# A Nanobody Against a Charged Helical Face

A binder that covers nonpolar side chains set among charged ones must bury the former without leaving the latter stripped of water and unpaired. The G domain-containing protein from Eubacteriales posed this problem: its site mixed isoleucine, phenylalanine and methionine with acidic and basic residues, on helices and adjoining loops. All structures and binding effects here were computed, not measured.

Target: MRSVYRLNDIENNLRIMRCRPLDILVVGGTGTGKSSTLNAIFEDEISRVGRGCDPETMQISSNKLNDKMRFWDTPGFGDGKEQDAGYAEQLKQTLYREYELDNTKYGIIDVVLVIVDGSGRDMGTAYRILNEVILPDFPPNRIITAINQADMAMKGRHWNYEENRPDRILAEFLEEKAGSIKKRVMESTGVRIADPVCYSAEKNYNIEKLLDLIIDNMPTERRRITR

Starting nanobody: QVKLQESGGGLVQPGGSLRLSCASSVPLDSIIILGWYRQAPGKQRELVAGILKKGSLEYADSVKGRFTISRDDAKNTVFLQMNSLTTEDTAVYYCNAIWIEDGDFSEYWGQGTQVTVSS

Predicted complex (target, then binder):
Amino acid sequence: MRSVYRLNDIENNLRIMRCRPLDILVVGGTGTGKSSTLNAIFEDEISRVGRGCDPETMQISSNKLNDKMRFWDTPGFGDGKEQDAGYAEQLKQTLYREYELDNTKYGIIDVVLVIVDGSGRDMGTAYRILNEVILPDFPPNRIITAINQADMAMKGRHWNYEENRPDRILAEFLEEKAGSIKKRVMESTGVRIADPVCYSAEKNYNIEKLLDLIIDNMPTERRRITR
Amino acid sequence: QVKLQESGGGLVQPGGSLRLSCASSVPLDSIIILGWYRQAPGKQRELVAGILKKGSLEYADSVKGRFTISRDDAKNTVFLQMNSLTTEDTAVYYCNAIWIEDGDFSEYWGQGTQVTVSS
């Protein structure tokens, strides 16, 4: 079960951070598979994410994997022109939700996980979210990126359905795609991210490596708000 | 846009050899994956051989030891040397290239060249 995956490592990292739980904001454009990713991490044991906000509360919901990790979900960015502006503002408000401890202000969100659609060609939404919404005020060393739909990156070709993994051609293509994204993020934002993990929520492929990306990039301290 | 043009197909007897060529309109070092595919009548298109960007080679099991893929960067050309041909090698052979442009991935196909192995 993924709720106990690498639990000792997570516990040690939380002790170093002096913060519990780790709060992860998941962002991505429409069709990147944010909900499918959460379902794969939670092994389909969660209630539906993004549930039931009325217009007055238009809010981002959260789900706990366990008492150590909490995932915050957003509506799909890029769905509509007017709603995009409203969602971007709500995303910013979530990023800067604060709490106070010992007269120091901290942000609730510790890490942003940007989901990119591995089957699609439109990378502009991911870069726009990073440059216009996240990076103006969020620390870049707390941003990680993952590439969903690895099985469809070559239109379904070169996926080994029997072994549920890419063959060598798809594996090298995915490495090139991940490297290209890392390079484009550096060029567009000046930020060096960790190597993106390629996974497939639908195929339940590399979900533990996605968790490894999160665990291995946990911050060492709370996110101070110094304004 | 990348253009790929195959040549070298034809009629050959069983046990014979052919060399296919694929000319690229762009330098080969800008292409991530170069490959040869084939499609026999009534069958799905299948990978025959590929060159990955890091230089490693892939072959279908049915052609290992008989076919060799190679490239000539000076000529912007990919080759498929086909030896010990059998009637089961009869197909249209397609050149394929996968390309990164501006963070996007594109795939290009040649028009194909017919290979017929018959006595």

Numbering is sequential along each chain, without an antibody scheme. Residues cited up to 107 belong to the nanobody, and higher ones to the target. Each mutant was made from, and compared with, the best design so far, the incumbent.

## Charged and aromatic contacts of CDR2 and CDR3

The first mutant was E58D+F105Y. In CDR2, Glu58 lay against Ile169 and formed a salt bridge with Arg168; in CDR3, Phe105 touched Phe173 and Lys177 and hydrogen-bonded through its backbone to Arg121. Predicted affinity was essentially unchanged. The shorter Asp58 lost the bridge and Tyr105 kept only Phe173, but Ile100 settled onto Phe173 and Lys177, perhaps compensating.

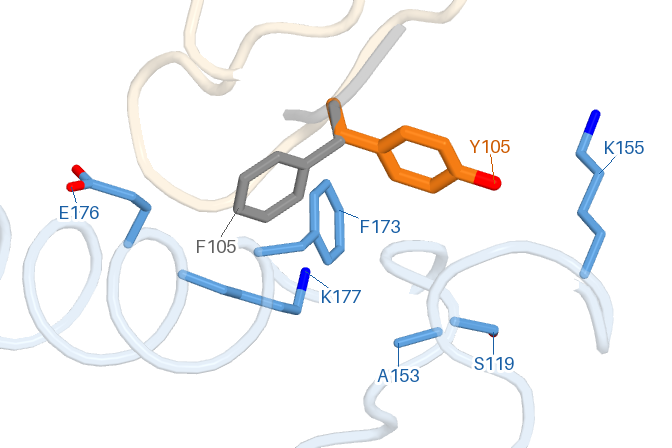
F105Y near Phe173 and Lys177, with the old side chain gray, the new one orange and target residues blue. Only one of the repeated predictions is pictured each time, with dashes for its possible hydrogen bonds; the text counts only contacts that most of the models share.

K54G+E58D+F105Y also removed Lys54, which rested on Glu172 and paired with Glu175. The modelled interaction was preserved at about the incumbent's level. Gly54 made no lasting contact, while Tyr105 hydrogen-bonded to Arg157. The Lys54 salt bridge appeared dispensable in this combination.

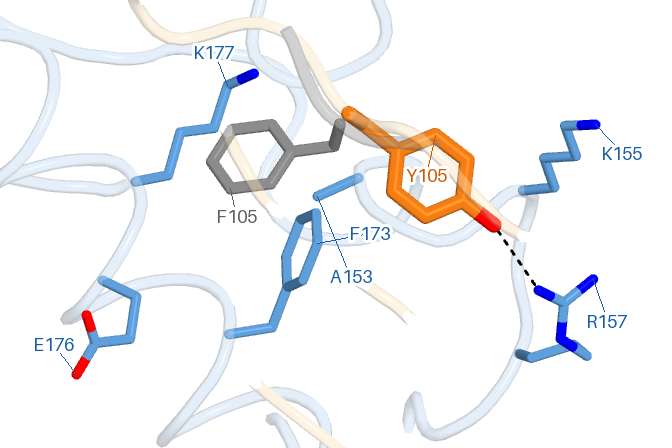
F105Y near Arg157, Phe173 and Lys177.

D104N altered a CDR3 aspartate that only grazed Arg121 and Met123. This mutant was expected to bind more tightly, and became the incumbent. Asn104 hydrogen-bonded to the Met123 backbone. An amide can donate a hydrogen bond where a carboxylate cannot, and may sit more comfortably near the target's Asp122.

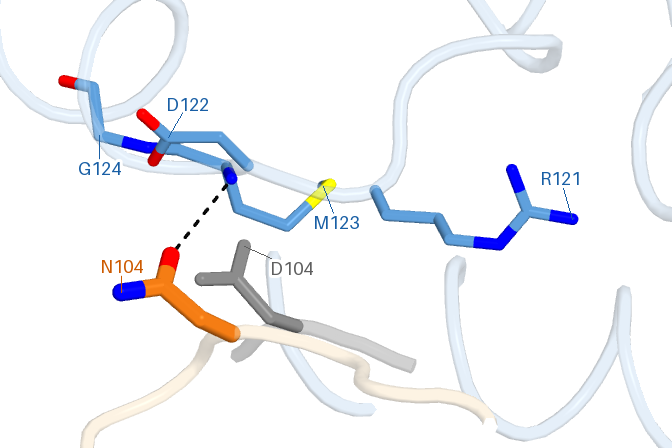
D104N beside Arg121, Asp122 and Met123.

S56K+N104D+F105Y reversed that substitution, replaced Ser56, which hydrogen-bonded to Arg168, and altered Phe105, now lying along Phe173, Glu176, Lys177 and Ser180. The calculation placed it level with the incumbent, which stayed. Both side-chain hydrogen bonds disappeared, but Ile100 gained Phe173, Glu176 and Lys177. That packing may have offset the loss of Asn104.

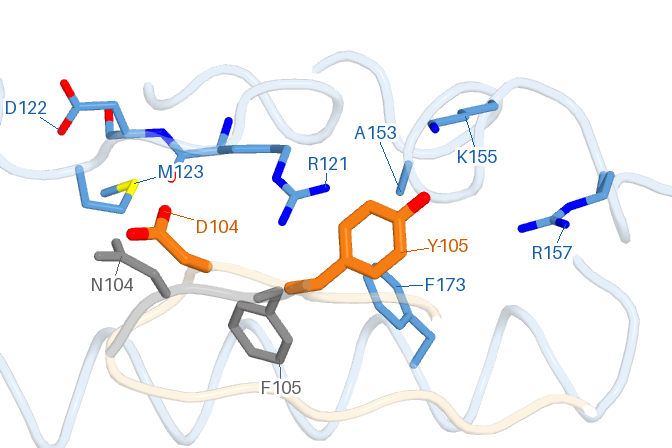
F105Y+N104D near Arg121, Met123 and Phe173.

## Along the target's helical face

K53I+S56Y replaced the CDR2 partners of Glu176 and Arg168, respectively. Predicted affinity fell sharply. No reliable pose emerged, so the cause was uncertain, although isoleucine could not have reproduced the salt bridge of Lys53.

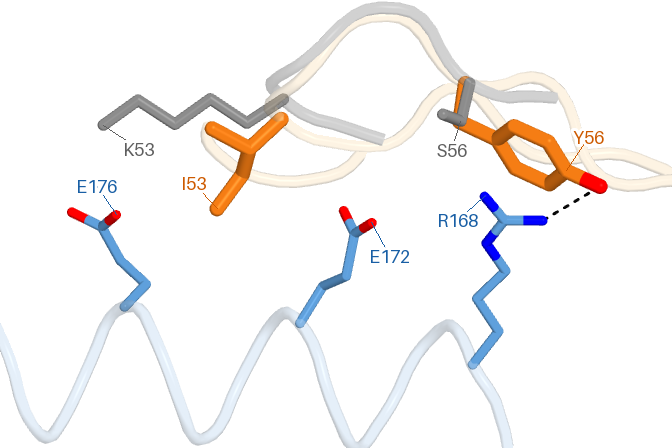
K53I+S56Y with Arg168, Glu172 and Glu176.

L52F enlarged a CDR2 leucine lying on Arg168, Ile169 and Glu172. In the model, the interaction was about as strong as before, and the incumbent remained. Phe52 covered the same residues. Lys53 lost its salt bridge and Ile33 left Phe173, while Ile100 gained packing, suggesting an even trade.

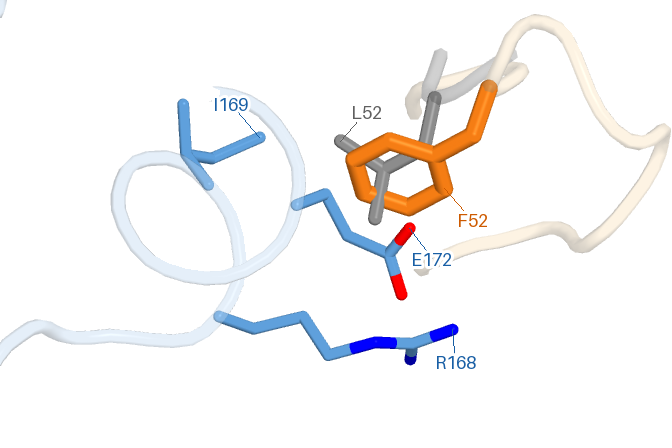
L52F against Arg168, Ile169 and Glu172.

G103A+F105V added a methyl group to Gly103, which brushed Met123, Tyr127 and Ser180, and removed the Phe105 ring from the helix. The mutant was expected to bind about as tightly, and was not kept. Ala103 reached Ile181, Val105 still touched Arg121 and Phe173, and Ile100 moved onto Phe173 and Glu176. An aromatic ring at 105 was apparently unnecessary here.

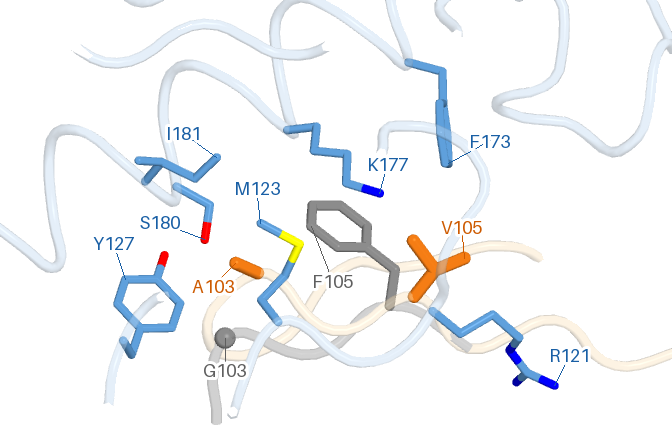
G103A+F105V near Arg121, Phe173, Ser180 and Ile181.

S56R+I100M+F105Y changed the serine bonded to Arg168, the helix-facing Phe105, and Ile100, which in the incumbent merely skimmed Ser180. The calculation placed it above the incumbent, and all three substitutions were carried forward. Met100 spanned Phe173, Glu176 and Lys177, Tyr105 lay on Arg121 and Phe173, and Asp102 engaged Ser180 and Arg184. Flexible methionine plausibly suited the ring and the aliphatic stems of its charged neighbours, outweighing repulsion between Arg56 and Arg168, but its contribution was not isolated.

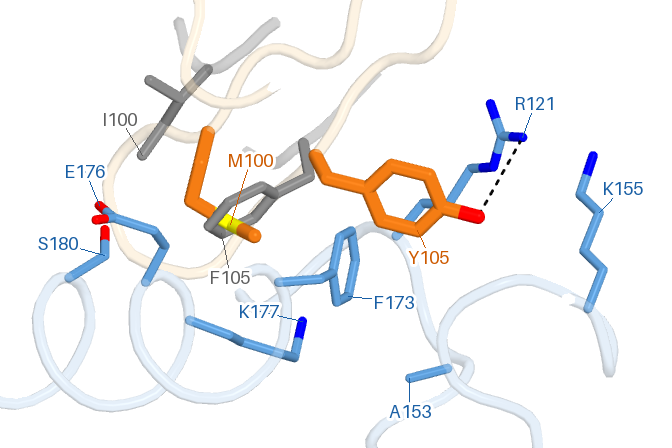
I100M+F105Y near Arg121, Phe173, Glu176 and Lys177.

## The flanking residues and the CDR3 turn

I32L+E58D+S106D altered CDR1's Ile32, which rested on Glu176, along with the Arg168 partner Glu58 and Ser106, which had no lasting contact. Predicted affinity was lower. Leu32 kept Glu176, Asp58 kept the salt bridge but left Ile169, and Asp106 paired with Arg121; Lys53 lost its packing on Glu176. The added ion pair did not secure a gain, and the contacts identified no clear culprit.

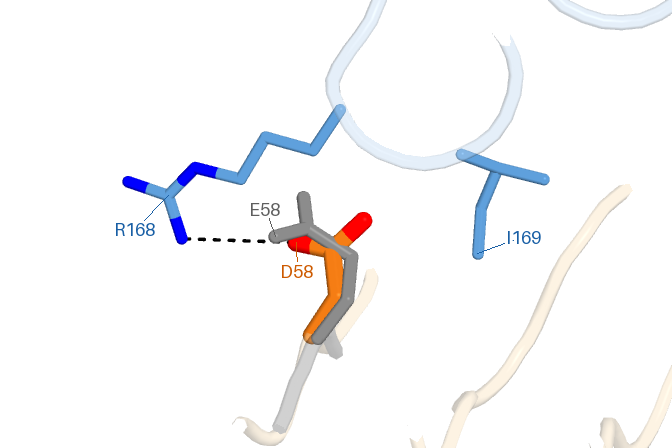
E58D beside Arg168 and Ile169.

E58V+G103F+Y105F removed the Glu58 charge, enlarged Gly103, whose backbone now bonded to Lys177 and Ser180, and took the hydroxyl from Tyr105, on Arg121 and Phe173. The modelled interaction was severely undermined. Val58 scarcely reached Arg168, Phe103 lay on Ser180, Lys183 and Arg184 without the backbone bonds, and Met100 lost Phe173 and Lys177. Bulk in the turn may have displaced CDR3, compounding the lost salt bridge.

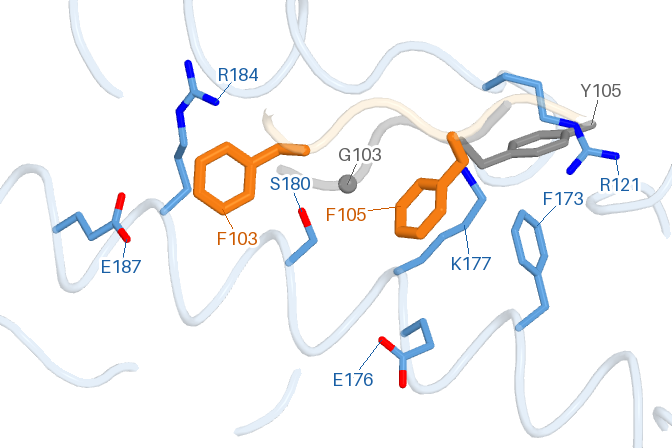
G103F+Y105F near Phe173, Lys177, Ser180 and Arg184.

L52F+Y105A+E107L changed Leu52, on Ile169 and Glu172, truncated Tyr105, on Arg121 and Phe173, and replaced Glu107, the salt-bridge partner of Arg157. Much weaker binding was expected, and no dependable pose was found. Since L52F alone had been tolerated earlier, suspicion fell on the loss of packing and charge from CDR3.

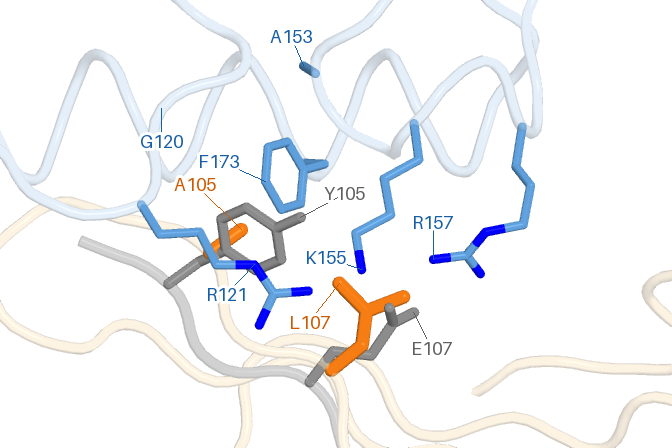
Y105A+E107L, laid onto the earlier design's pose, near Arg121, Arg157 and Phe173.

I32M exchanged the branched side chain on Glu176 for a longer, unbranched one. The calculation placed it below the incumbent. Met32 reached Phe173 as well, but its neighbour Ile33 lost Glu172 and Phe173. The new contact seemed to come at the expense of better ones.

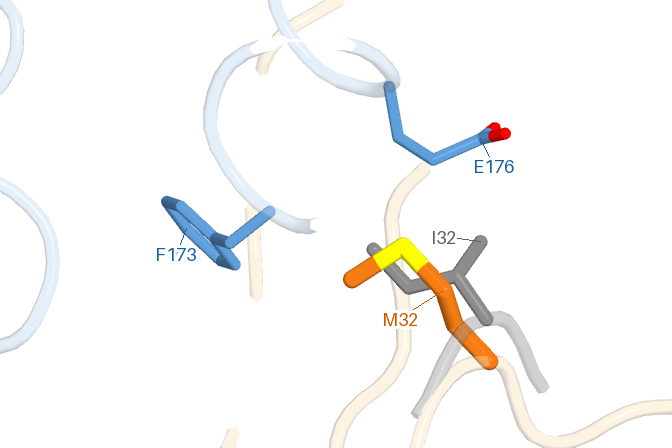
I32M beside Phe173 and Glu176.

G103W+Y105D replaced the glycine bonded to Lys177 and Ser180 and the tyrosine on Arg121 and Phe173. Predicted affinity dropped. Trp103 reached in among Val116, Met123, Ile147 and Ile181, and Asp105 paired with Lys155 and Arg157, but Asp102 lost Ser180 and Arg184. Accommodating the indole or desolvating the carboxylate may have cost more than the new contacts returned.

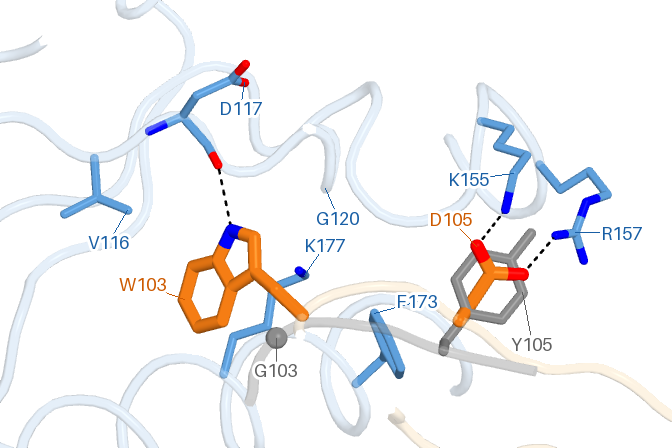
G103W+Y105D near Val116, Lys155, Arg157 and Lys177, with the old binder laid onto the new pose.

## The loops around Ile169 and Phe173

I33P altered the CDR1 residue covering Ile169, Glu172 and Phe173. The modelled interaction was greatly weakened. Pro33 retained only Ile169, and Ile32 left Glu176. Proline's short reach and constrained backbone probably both stripped nonpolar packing and reshaped the loop.

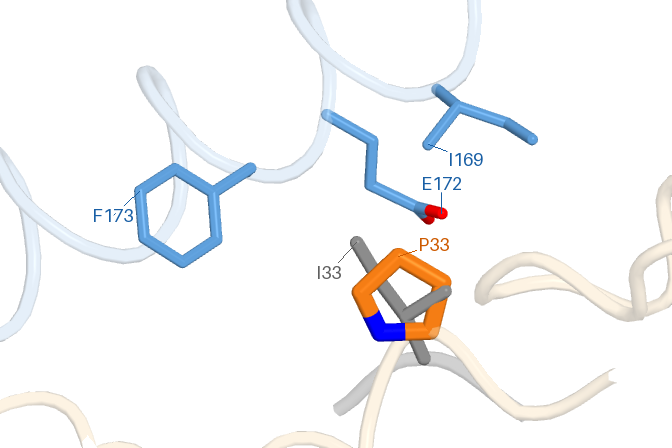
I33P against Ile169, Glu172 and Phe173.

L52F+G103A+Y105F enlarged Leu52, on Ile169 and Glu172, and Gly103, on Lys177 and Ser180, while trimming Tyr105, on Arg121 and Phe173. This mutant was expected to bind far more weakly. Ala103 lost the Ser180 bond, Phe105 shifted toward Met154 and Lys155, Ile33 left Phe173, and framework Tyr37 lost His158. Each new residue had been tolerated before, so their combination or the changed background was probably responsible.

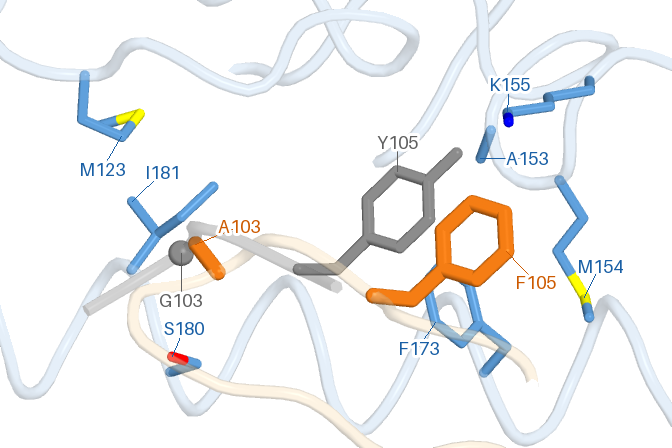
G103A+Y105F near Met154, Lys155, Phe173 and Ser180.

I31F+E58D changed a CDR1 residue with no persistent target contact and shortened Glu58, on Arg168 and Ile169. The calculation placed it above the incumbent, and both substitutions were retained. Phe31 made no steady contact either, Asp58 touched Arg168 without a salt bridge, and Lys53 lost its bridge to Glu176. The contacts did not explain the gain; an indirect effect on CDR1 shape was one possibility.

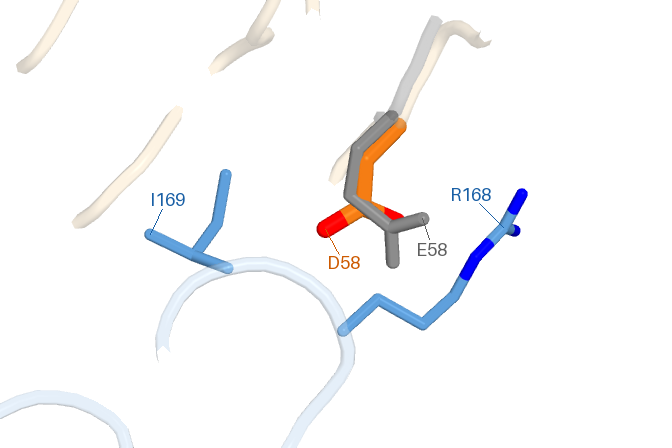
E58D near Arg168 and Ile169.

I33H+I98V+G103N changed Ile33, on Ile169, Glu172 and Phe173, Ile98, also on Phe173, and Gly103, bonded to Lys177 and Ser180. Predicted affinity was far lower, with no trustworthy pose. A polar imidazole and a shorter valine may have covered Phe173 poorly, while asparagine may have crowded the turn.

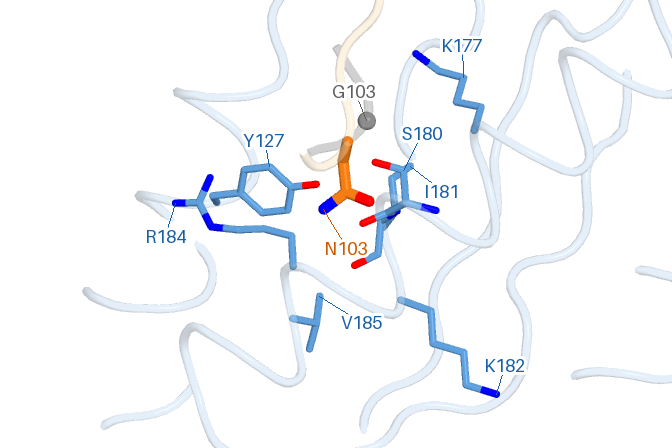
G103N, laid onto the earlier design's pose, near Lys177, Ser180 and Ile181.

## What the site asked of a binder

The best design carried I31F+S56R+E58D+I100M+D104N+F105Y and was predicted to bind far better than the starting nanobody. In its confidently modelled interface, Arg56 had found an opposite charge in Glu172.

Final nanobody: QVKLQESGGGLVQPGGSLRLSCASSVPLDSFIILGWYRQAPGKQRELVAGILKKGRLDYADSVKGRFTISRDDAKNTVFLQMNSLTTEDTAVYYCNAIWMEDGNYSEYWGQGTQVTVSS

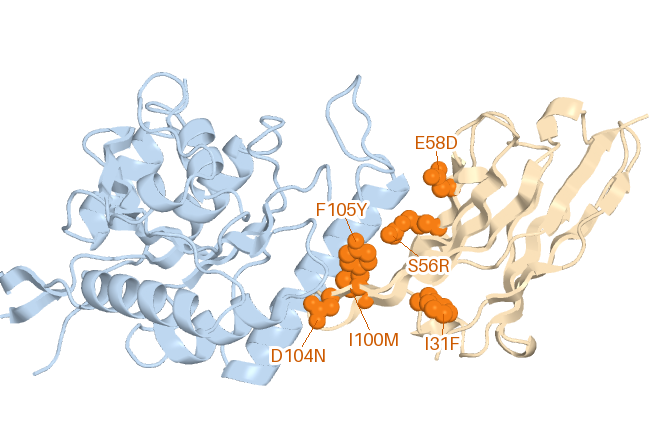
The final complex, with the target pale blue, the binder pale orange and side chains differing from the start as orange spheres.

The predictions favored nonpolar coverage of the target's Ile169 and Phe173, supplied by the binder's Ile33, Leu47, Ile98, Met100 and Tyr105, with isoleucine at 32 against Glu176. In CDR3 they favored a small residue at 103, whose backbone could bond to Lys177 and Ser180, and an amide at 104 for the Met123 backbone. Around this core, Tyr37 bonded to His158, and Arg56, Asp102 and Glu107 paired with Glu172, Arg184 and Arg157, although none of these pairings was tested alone.

The clearest things to avoid were proline at 33 and methionine at 32. Combinations placing bulk at 103, or nonpolar residues in place of Lys53, Glu58 or Glu107, also fared poorly. Salt bridges were an unreliable guide to predicted affinity, and new contacts tended to disappoint when they displaced existing packing along the helix.